Student: How does a small helical binder grip a surface where greasy side chains lie among charged ones? It has to cover the former without stranding the latter away from water. Our target is branched-chain-amino-acid aminotransferase.

Target: MATMDKVFSGYNERKVILDKKDNPFADGVAFIDGELVPLANARIPLLDEGFLHSDLTYDVPSVWDGRFFRLDDHFNRLEASCIKMRLKIPLPREEVKRTLLEMLAKSGIRDAFVELIVTRGMKGVRGNKPEDLLNNTLYLIVMP

Starting minibinder: ELTKEELLEGKSILKARLRYLEEQMEKTPESDQETYEFYFDTYMFLRRVLDFVKIELKAIEEAEQ

The two are predicted to dock like this:
């Protein structure tokens, strides 16, 4: 309790200084290569087969007042599409959900469209080894 | 002035509380959006406090090098 009082007091002191800075995530967030980046700075490799040959599938849940609308239905549909294309979502569903919450919190966006994108992954590593299924790529986007 | 030990303790406490809030949001029925928004707003606030703690810890670790 005493520790948290000091933590909150420290946060409040720095909040005044930090509020003078723009939030770089305010206009959108992307999850790429395990990192959260501002949407304006998001880049993918040209040799990702999702871009190069449209070898991807995706689904677009929505967020209203901070709550995901039918999120499990969207995951079920995405997983079904992945099965048909012999793709796998490379993270557990609960971890993806947690990442999406972090993206909302970091941005402050409360009403959003979310892109759940699974691609085949990078050209030149796939096509001749069973490990290519294990190298599928997940991109997440949260945008107002 | 926060010490490294206090920041590490605060980080641990905040992570546990954020996990609790995630569980409460998942358990809040769709018919009770008001309760969901309370947990979500609290989650957003504590996530920002956690980010502050992480920034302060990074600064201390860099000064130790």
């Amino acid at each position: 309790m005493a520790t948290m009082d000091k933590v909150f007091s420290g946060y409040n002191e720095r909040k005044v200084i930090l509020d003078k800075k723009d939030n770089p995530f305010a206009d959108g967030v992307a999850f790429i290569d395990g990192e959260l980046v501002p949407l304006a700075n998001a880049r993918i490799p040209l040799l990702d087969e999702g871009f190069l040959h449209s070898d991807l599938t995706y689904d677009v849940p929505s967020v209203w007042d901070g709550r995901f609308f039918r999120l499990d239905d969207h995951f079920n549909r995405l997983e079904a599409s992945c099965i048909k294309m012999r793709l796998k979502i490379p993270l557990p569903r609960e971890e993806v959900k947690r990442t999406l919450l972090e993206m909302l919190a970091k941005s402050g966006i409360r009403d959003a469209f979310v892109e759940l994108i699974v691609t085949r992954g990078m050209k030149g590593v796939r096509g001749n080894k069973p490990e290519d299924l294990l190298n599928n790529t997940l991109y997440l986007i949260v945008m107002p | 002035e926060l010490t490294k030990e206090e920041l590490l303790e605060g980080k641990s406490i905040l992570k546990a509380r954020l996990r609790y809030l995630e569980e409460q949001m998942e358990k809040t029925p769709e018919s009770d959006q008001e309760t969901y928004e309370f947990y979500f707003d609290t989650y957003m606030f504590l996530r920002r406090v956690l980010d502050f703690v992480k920034i302060e810890l990074k600064a201390i670790e860099e000064a130790e090098q």

Tutor: All structures and binding verdicts here are computed, with no experiment behind them. Each round alters the binder and compares it with the baseline, the best design so far.

Student: What does Tyr36Phe do in the binder's second helix?

Tutor: Predicted affinity decreases sharply. Tyr36 lies against target Gly66 and Arg67, hydrogen-bonding to the Gly66 backbone. Phenylalanine lacks only the hydroxyl, yet yields no reliable placement, so that bond probably anchors the binder to this loop.

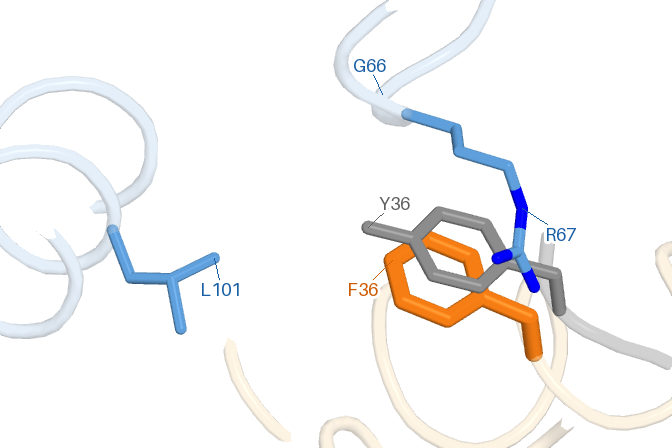
Tyr36Phe near Gly66 and Arg67, with the old side chain gray, the new orange and target residues blue. Only one of the repeated predictions is pictured each time, with dashes for its possible hydrogen bonds; the text counts only contacts that most of the models share.

Student: And Leu2Phe, near the N-terminus, with Gln33Leu in the second helix?

Tutor: The pair is predicted to weaken binding. Leu2 touches target Lys6 and Val7, while Gln33 hydrogen-bonds to target Arg67 and the Asp65 backbone. The variant's position is uncertain; added bulk or lost polarity could be responsible.

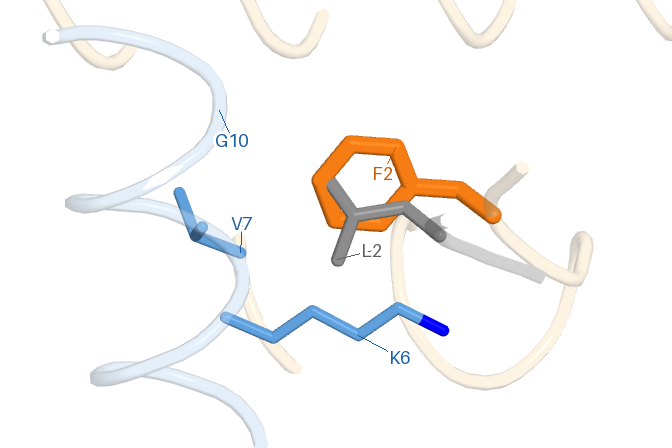
Leu2Phe beside target Lys6 and Val7.

Student: What about Arg47Phe with Arg48His, further along that helix?

Tutor: They are strongly favored by the calculation and enter the baseline. The arginines formed salt bridges with target Glu102 and Asp19, respectively. Phe47 instead lies across target Glu102, Ala105 and Lys106. His48 keeps contact with target Tyr11, trading a hydrogen bond there for one to the Ala105 backbone. Covering this helical surface may outweigh exposed salt bridges, though neither substitution is tested alone.

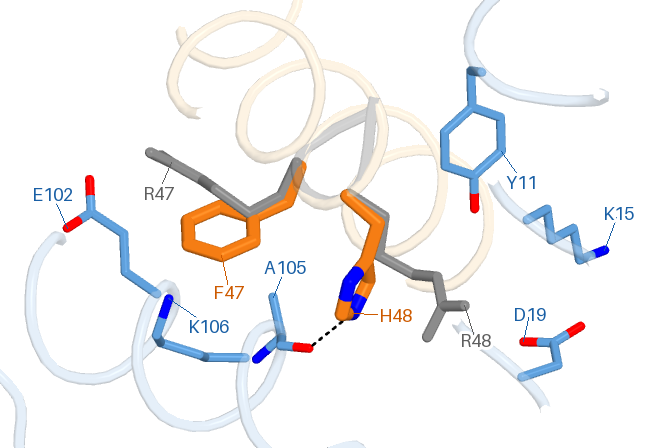
Arg47Phe and Arg48His among target Tyr11, Glu102, Ala105 and Lys106.

Student: Gln33Lys with Tyr43Leu?

Tutor: This variant is predicted to bind far more weakly. Lys33 loses the hydrogen bond to target Asp65. Tyr43 spanned target Leu101 and Ala105, whereas leucine reaches only Leu101. Either loss could matter.

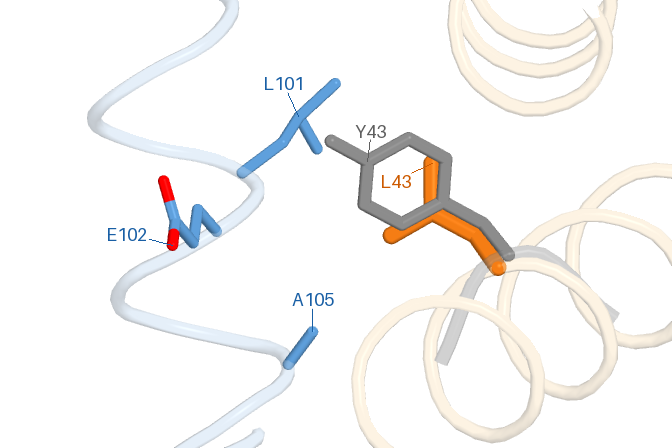
Tyr43Leu near target Leu101 and Ala105.

Student: Leu2Ile?

Tutor: It is predicted to be neutral, so the baseline stands. Isoleucine, similarly sized and nonpolar, keeps the contacts with target Lys6 and Val7.

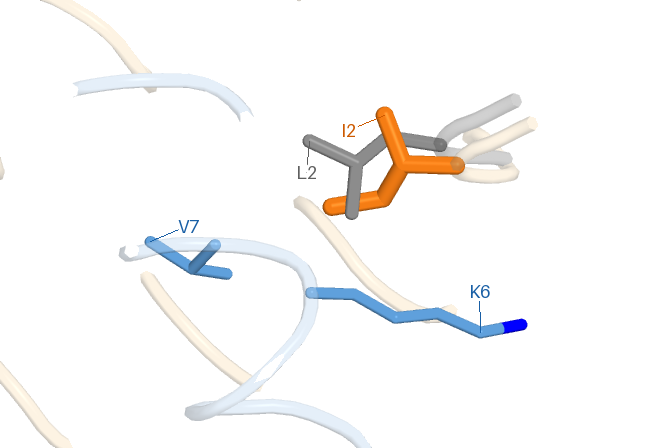
Leu2Ile against target Lys6 and Val7.

Student: How does Tyr43Arg fare?

Tutor: Predicted affinity decreases. Arginine still meets target Ala105 but loses Leu101, as does binder Met25. A flexible, charged chain presumably covers this nonpolar patch less well than a ring.

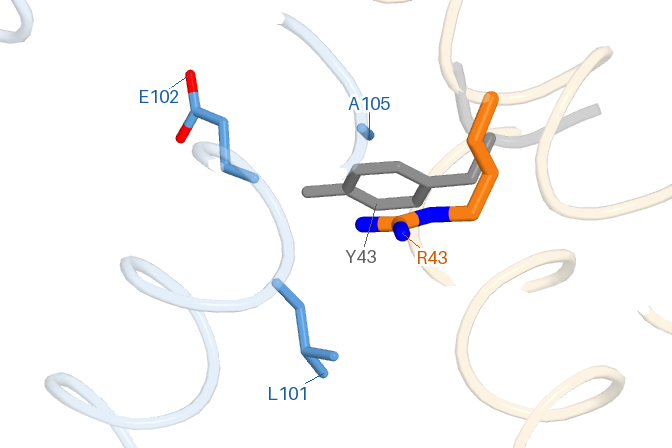
Tyr43Arg near target Leu101 and Ala105.

Student: Glu26Asp, in the first helix?

Tutor: Predicted affinity is essentially unchanged, and Glu26 stays. The shorter acid loses the salt bridge with target Lys97 and sits near target Glu94, suggesting that this bridge contributes little.

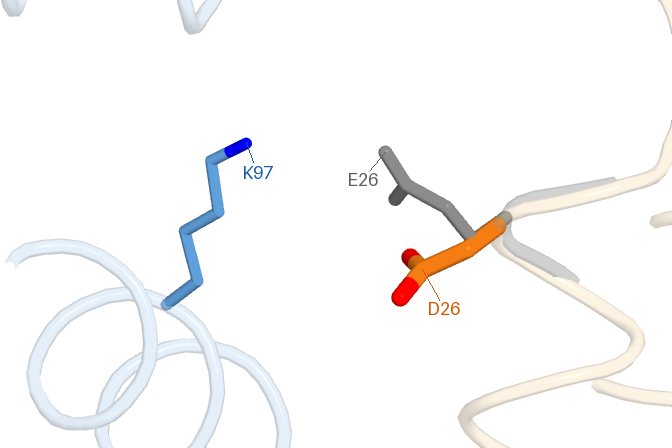
Glu26Asp near target Lys97.

Student: Gly10Phe, earlier in that helix?

Tutor: It is predicted to be highly deleterious. Binder Gly10 just grazes target Thr3, Met4 and Val7, and with phenylalanine no dependable complex emerges. There is probably no room for a ring where the helices approach.

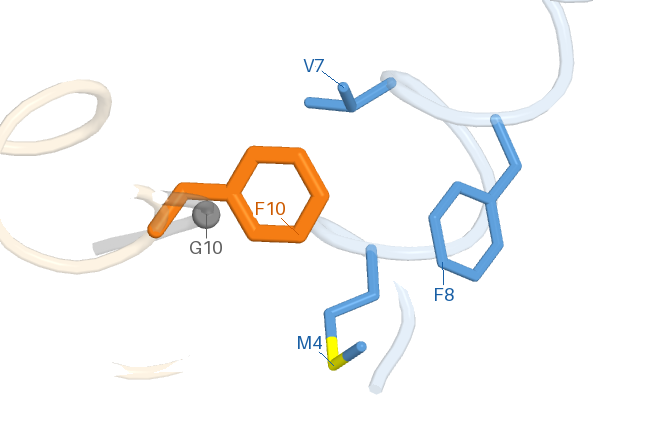
Gly10Phe facing target Met4, Val7 and Phe8.

Student: Glu1Arg at the N-terminus, with Phe52Asp in the second helix?

Tutor: The calculation strongly disfavors them. Glu1 made a backbone hydrogen bond with target Lys6, and Phe52 covered target Gly10, Tyr11 and Arg14. The new arrangement is unresolved. Losing the ring is a plausible cause, but the effects cannot be separated.

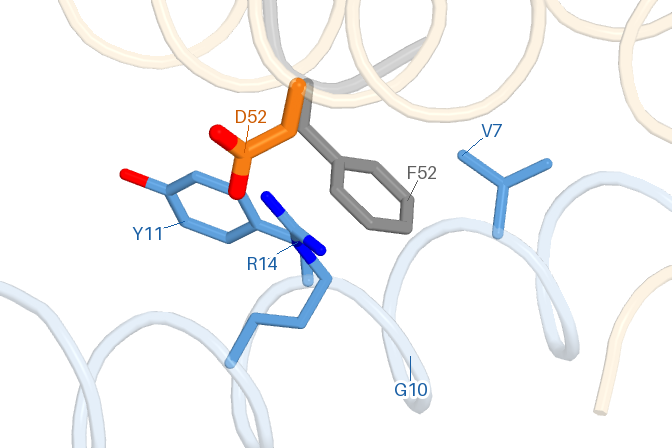
Phe52Asp near target Gly10, Tyr11 and Arg14.

Student: Ile13Glu, in the first helix?

Tutor: It is predicted to strengthen binding and joins the baseline. Isoleucine touched target Met1 and Met4; glutamate keeps only Met4. The contacts do not explain the gain.

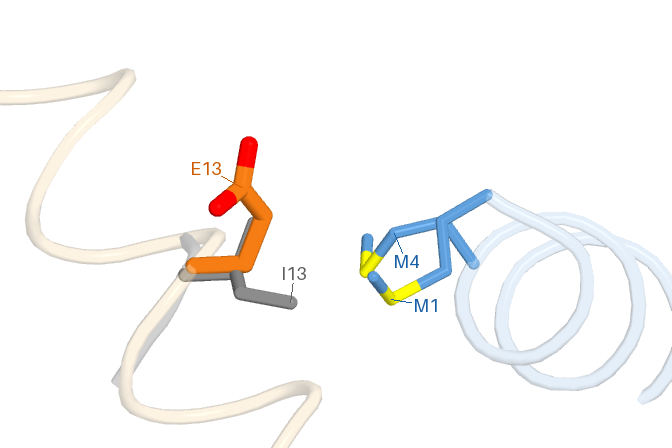
Ile13Glu beside target Met1 and Met4.

Student: His48Glu?

Tutor: The prediction hardly moves, so His48 remains. Glutamate gives up target Lys106 and the Ala105 backbone and approaches the like-charged Asp19, but hydrogen-bonds to Tyr11. The exchanges may roughly cancel.

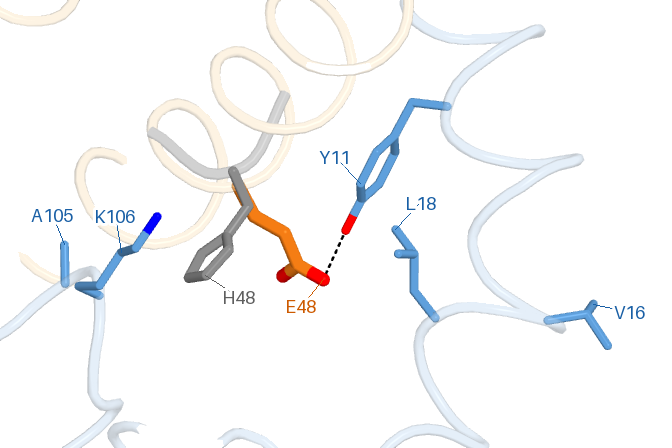
His48Glu near target Tyr11, Ala105 and Lys106.

Student: Glu37Tyr, in the second helix, with Phe52Asp?

Tutor: Predicted affinity decreases steeply. Glu37's salt bridge to target Arg110 is removed along with the Phe52 ring, and the binder's placement becomes doubtful. Both variants containing Asp52 fare badly, which casts suspicion on it without isolating it.

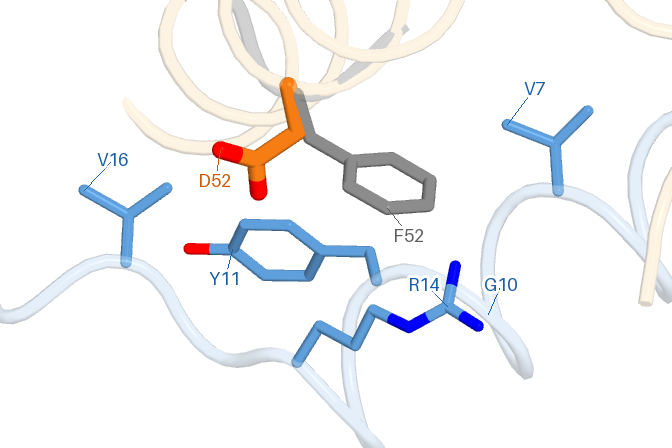
Phe52Asp near target Tyr11 and Arg14, with the variant laid onto the earlier design's pose.

Student: Tyr43Met with Val49Ile, along the same helix?

Tutor: Together they are predicted to weaken binding greatly. Tyr43 covered target Leu101 and Ala105, and Val49 nestled against target Phe8 and Tyr11. No trustworthy geometry results. Both replacements are hydrophobic, so shape may matter at one or both sites.

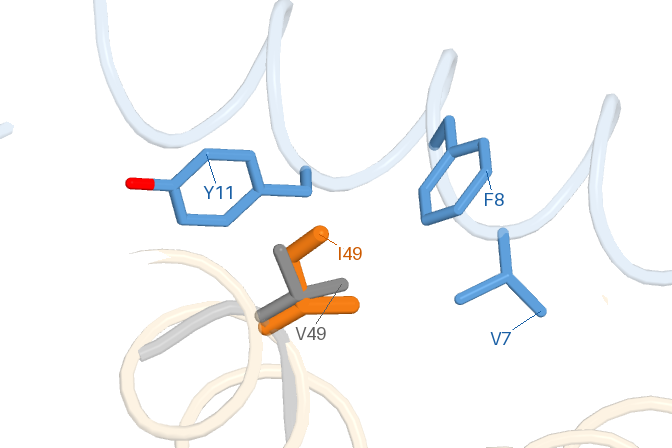
Val49Ile beside target Phe8 and Tyr11.

Student: Leu2Gln?

Tutor: It is heavily disfavored by the calculation. Glutamine gains a hydrogen bond to the target's Lys6 backbone but loses Val7. Since isoleucine is tolerated, nonpolar contact with Val7 seems to be what counts.

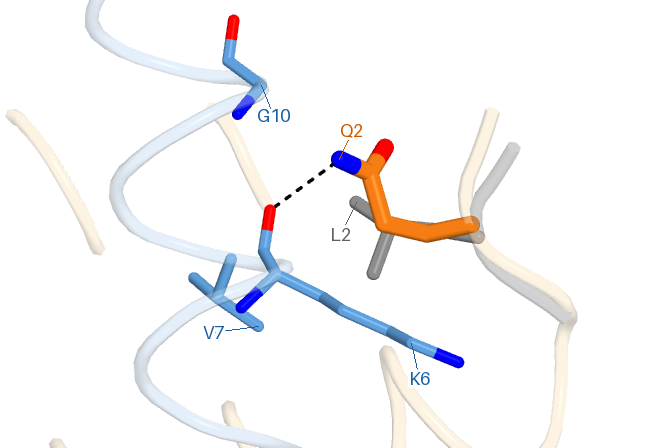
Leu2Gln near target Lys6 and Val7.

Student: Glu6Ala in the first helix, with Phe40Ile in the second?

Tutor: The combination is predicted to be deleterious. Alanine loses the salt bridge to target Lys6. Phe40 fitted among target Gly66, Leu101, Leu104 and Arg110, whereas isoleucine only brushes Gly66 and Leu101. Binder Met44 picks up Leu104 and Arg110, apparently without making up the difference.

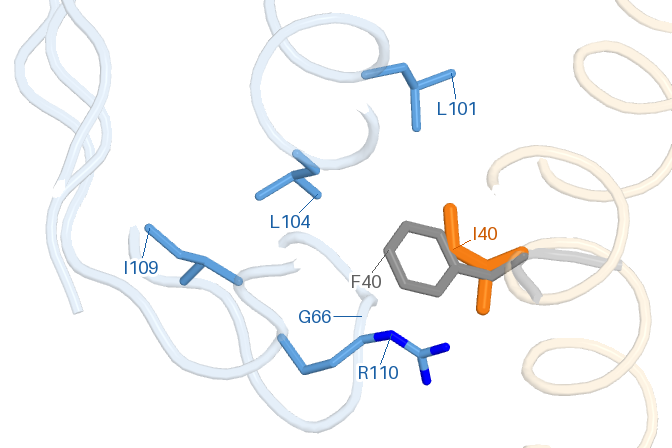
Phe40Ile among target Gly66, Leu101, Leu104 and Arg110.

Student: Met44Val, one helical turn along?

Tutor: Predicted affinity increases, and Val44 enters the baseline. Both side chains touch target Ala105, so the contacts offer no clear explanation. Perhaps a compact side chain fits with less loss of freedom.

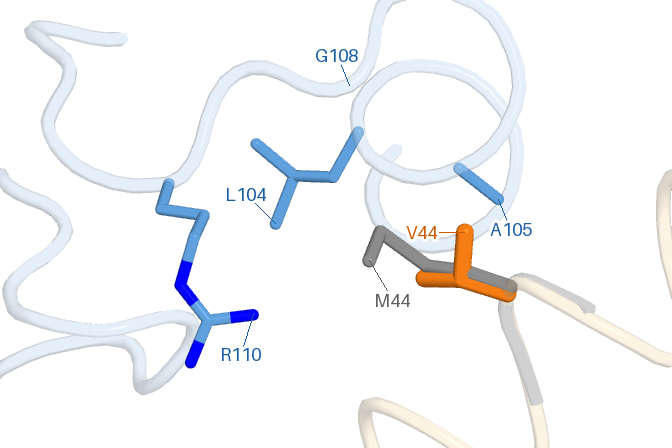
Met44Val near target Leu104 and Ala105.

Student: Asp41Trp, close by?

Tutor: The variant is predicted to bind much more weakly. Tryptophan rests against target Arg110, but the salt bridges to it from both Asp41 and Glu37 disappear. That arginine appears to need charged partners more than an aromatic cover.

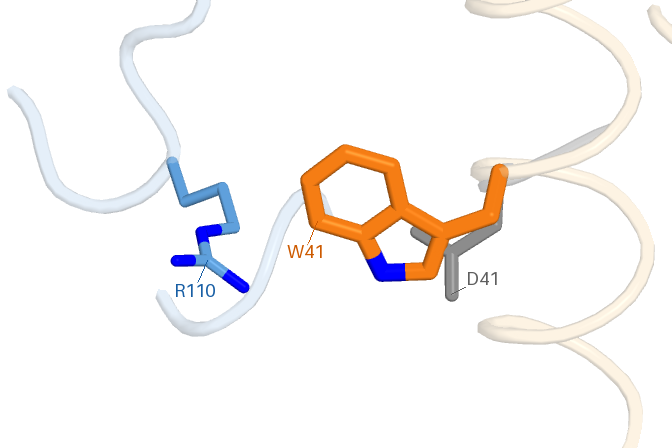
Asp41Trp beside target Arg110.

Student: Glu6Arg with Gly10Ala?

Tutor: They are predicted to be strongly deleterious. Neither new residue stays in touch with the target, and binder Glu9 loses its hydrogen bond to target Thr3. Repulsion from target Lys6, crowding at binder position 10, or both may push this helix away.

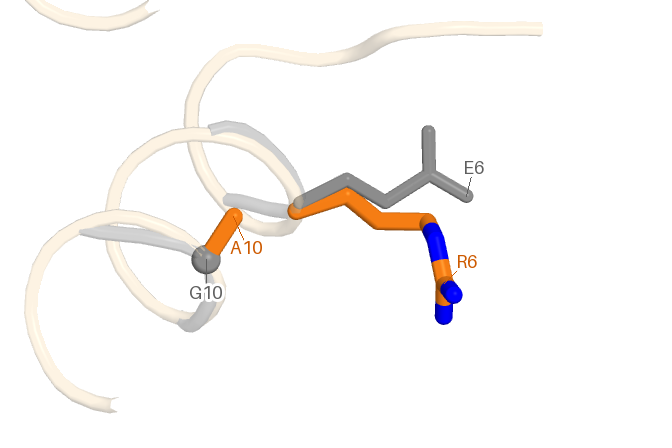
Glu6Arg and Gly10Ala, with the old binder laid onto the new pose and no target residue close enough to draw.

Student: Glu9Lys with Val49Glu?

Tutor: A large decrease in affinity is predicted. Lys9 loses target Thr3. Glu49 keeps target Phe8 but loses Tyr11, as does binder His48. A charge against those rings is probably costly, though Lys9 may contribute too.

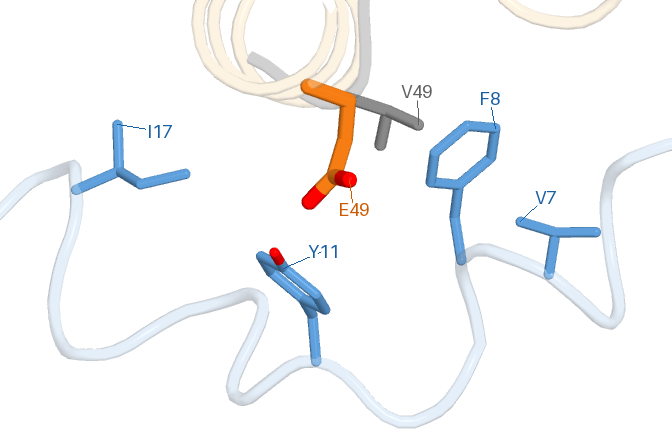
Val49Glu near target Phe8 and Tyr11.

Student: Which design comes out best?

Tutor: The one carrying Ile13Glu, Met44Val, Arg47Phe and Arg48His. It is predicted to bind far more tightly than the start, with a confidently modelled interface.

Final minibinder: ELTKEELLEGKSELKARLRYLEEQMEKTPESDQETYEFYFDTYVFLFHVLDFVKIELKAIEEAEQ

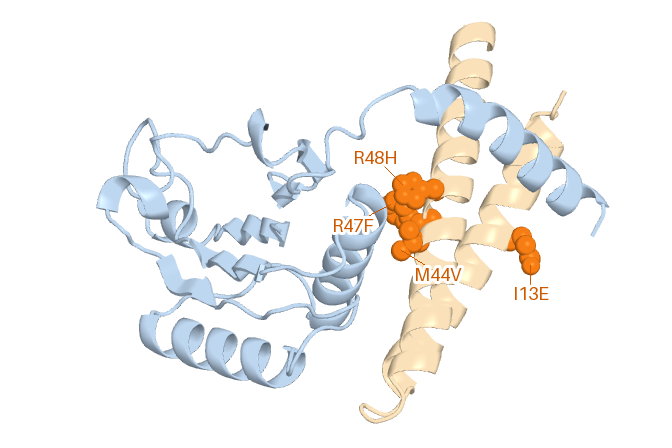
The final complex, with the target pale blue, the binder pale orange and side chains that differ from the start as orange spheres.

Student: So what does this target want from a binder?

Tutor: The predictions favor nonpolar cover for its helices. Binder Phe40, Tyr43 and Phe47 lay rings along the stretch from target Leu101 to Lys106, with compact Val44 beside them. Binder Val49 and Phe52 cover the area around target Tyr11, and leucine or isoleucine at position 2 meets target Val7. Support for positions 40, 47, 49 and 52 comes only from paired substitutions.

The favored polar anchors are Tyr36, for the target's Gly66 backbone, and Asp41, for target Arg110. Paired changes also suggest keeping the binder's Glu6, Glu9, Gln33 and Glu37. Glutamate is preferred to isoleucine at position 13, while 26 and 48 allow some variation. The calculations argue against bulk at binder position 10, a polar residue at 2, removing the hydroxyl at 36, and giving up the acid at 41 or the ring at 43.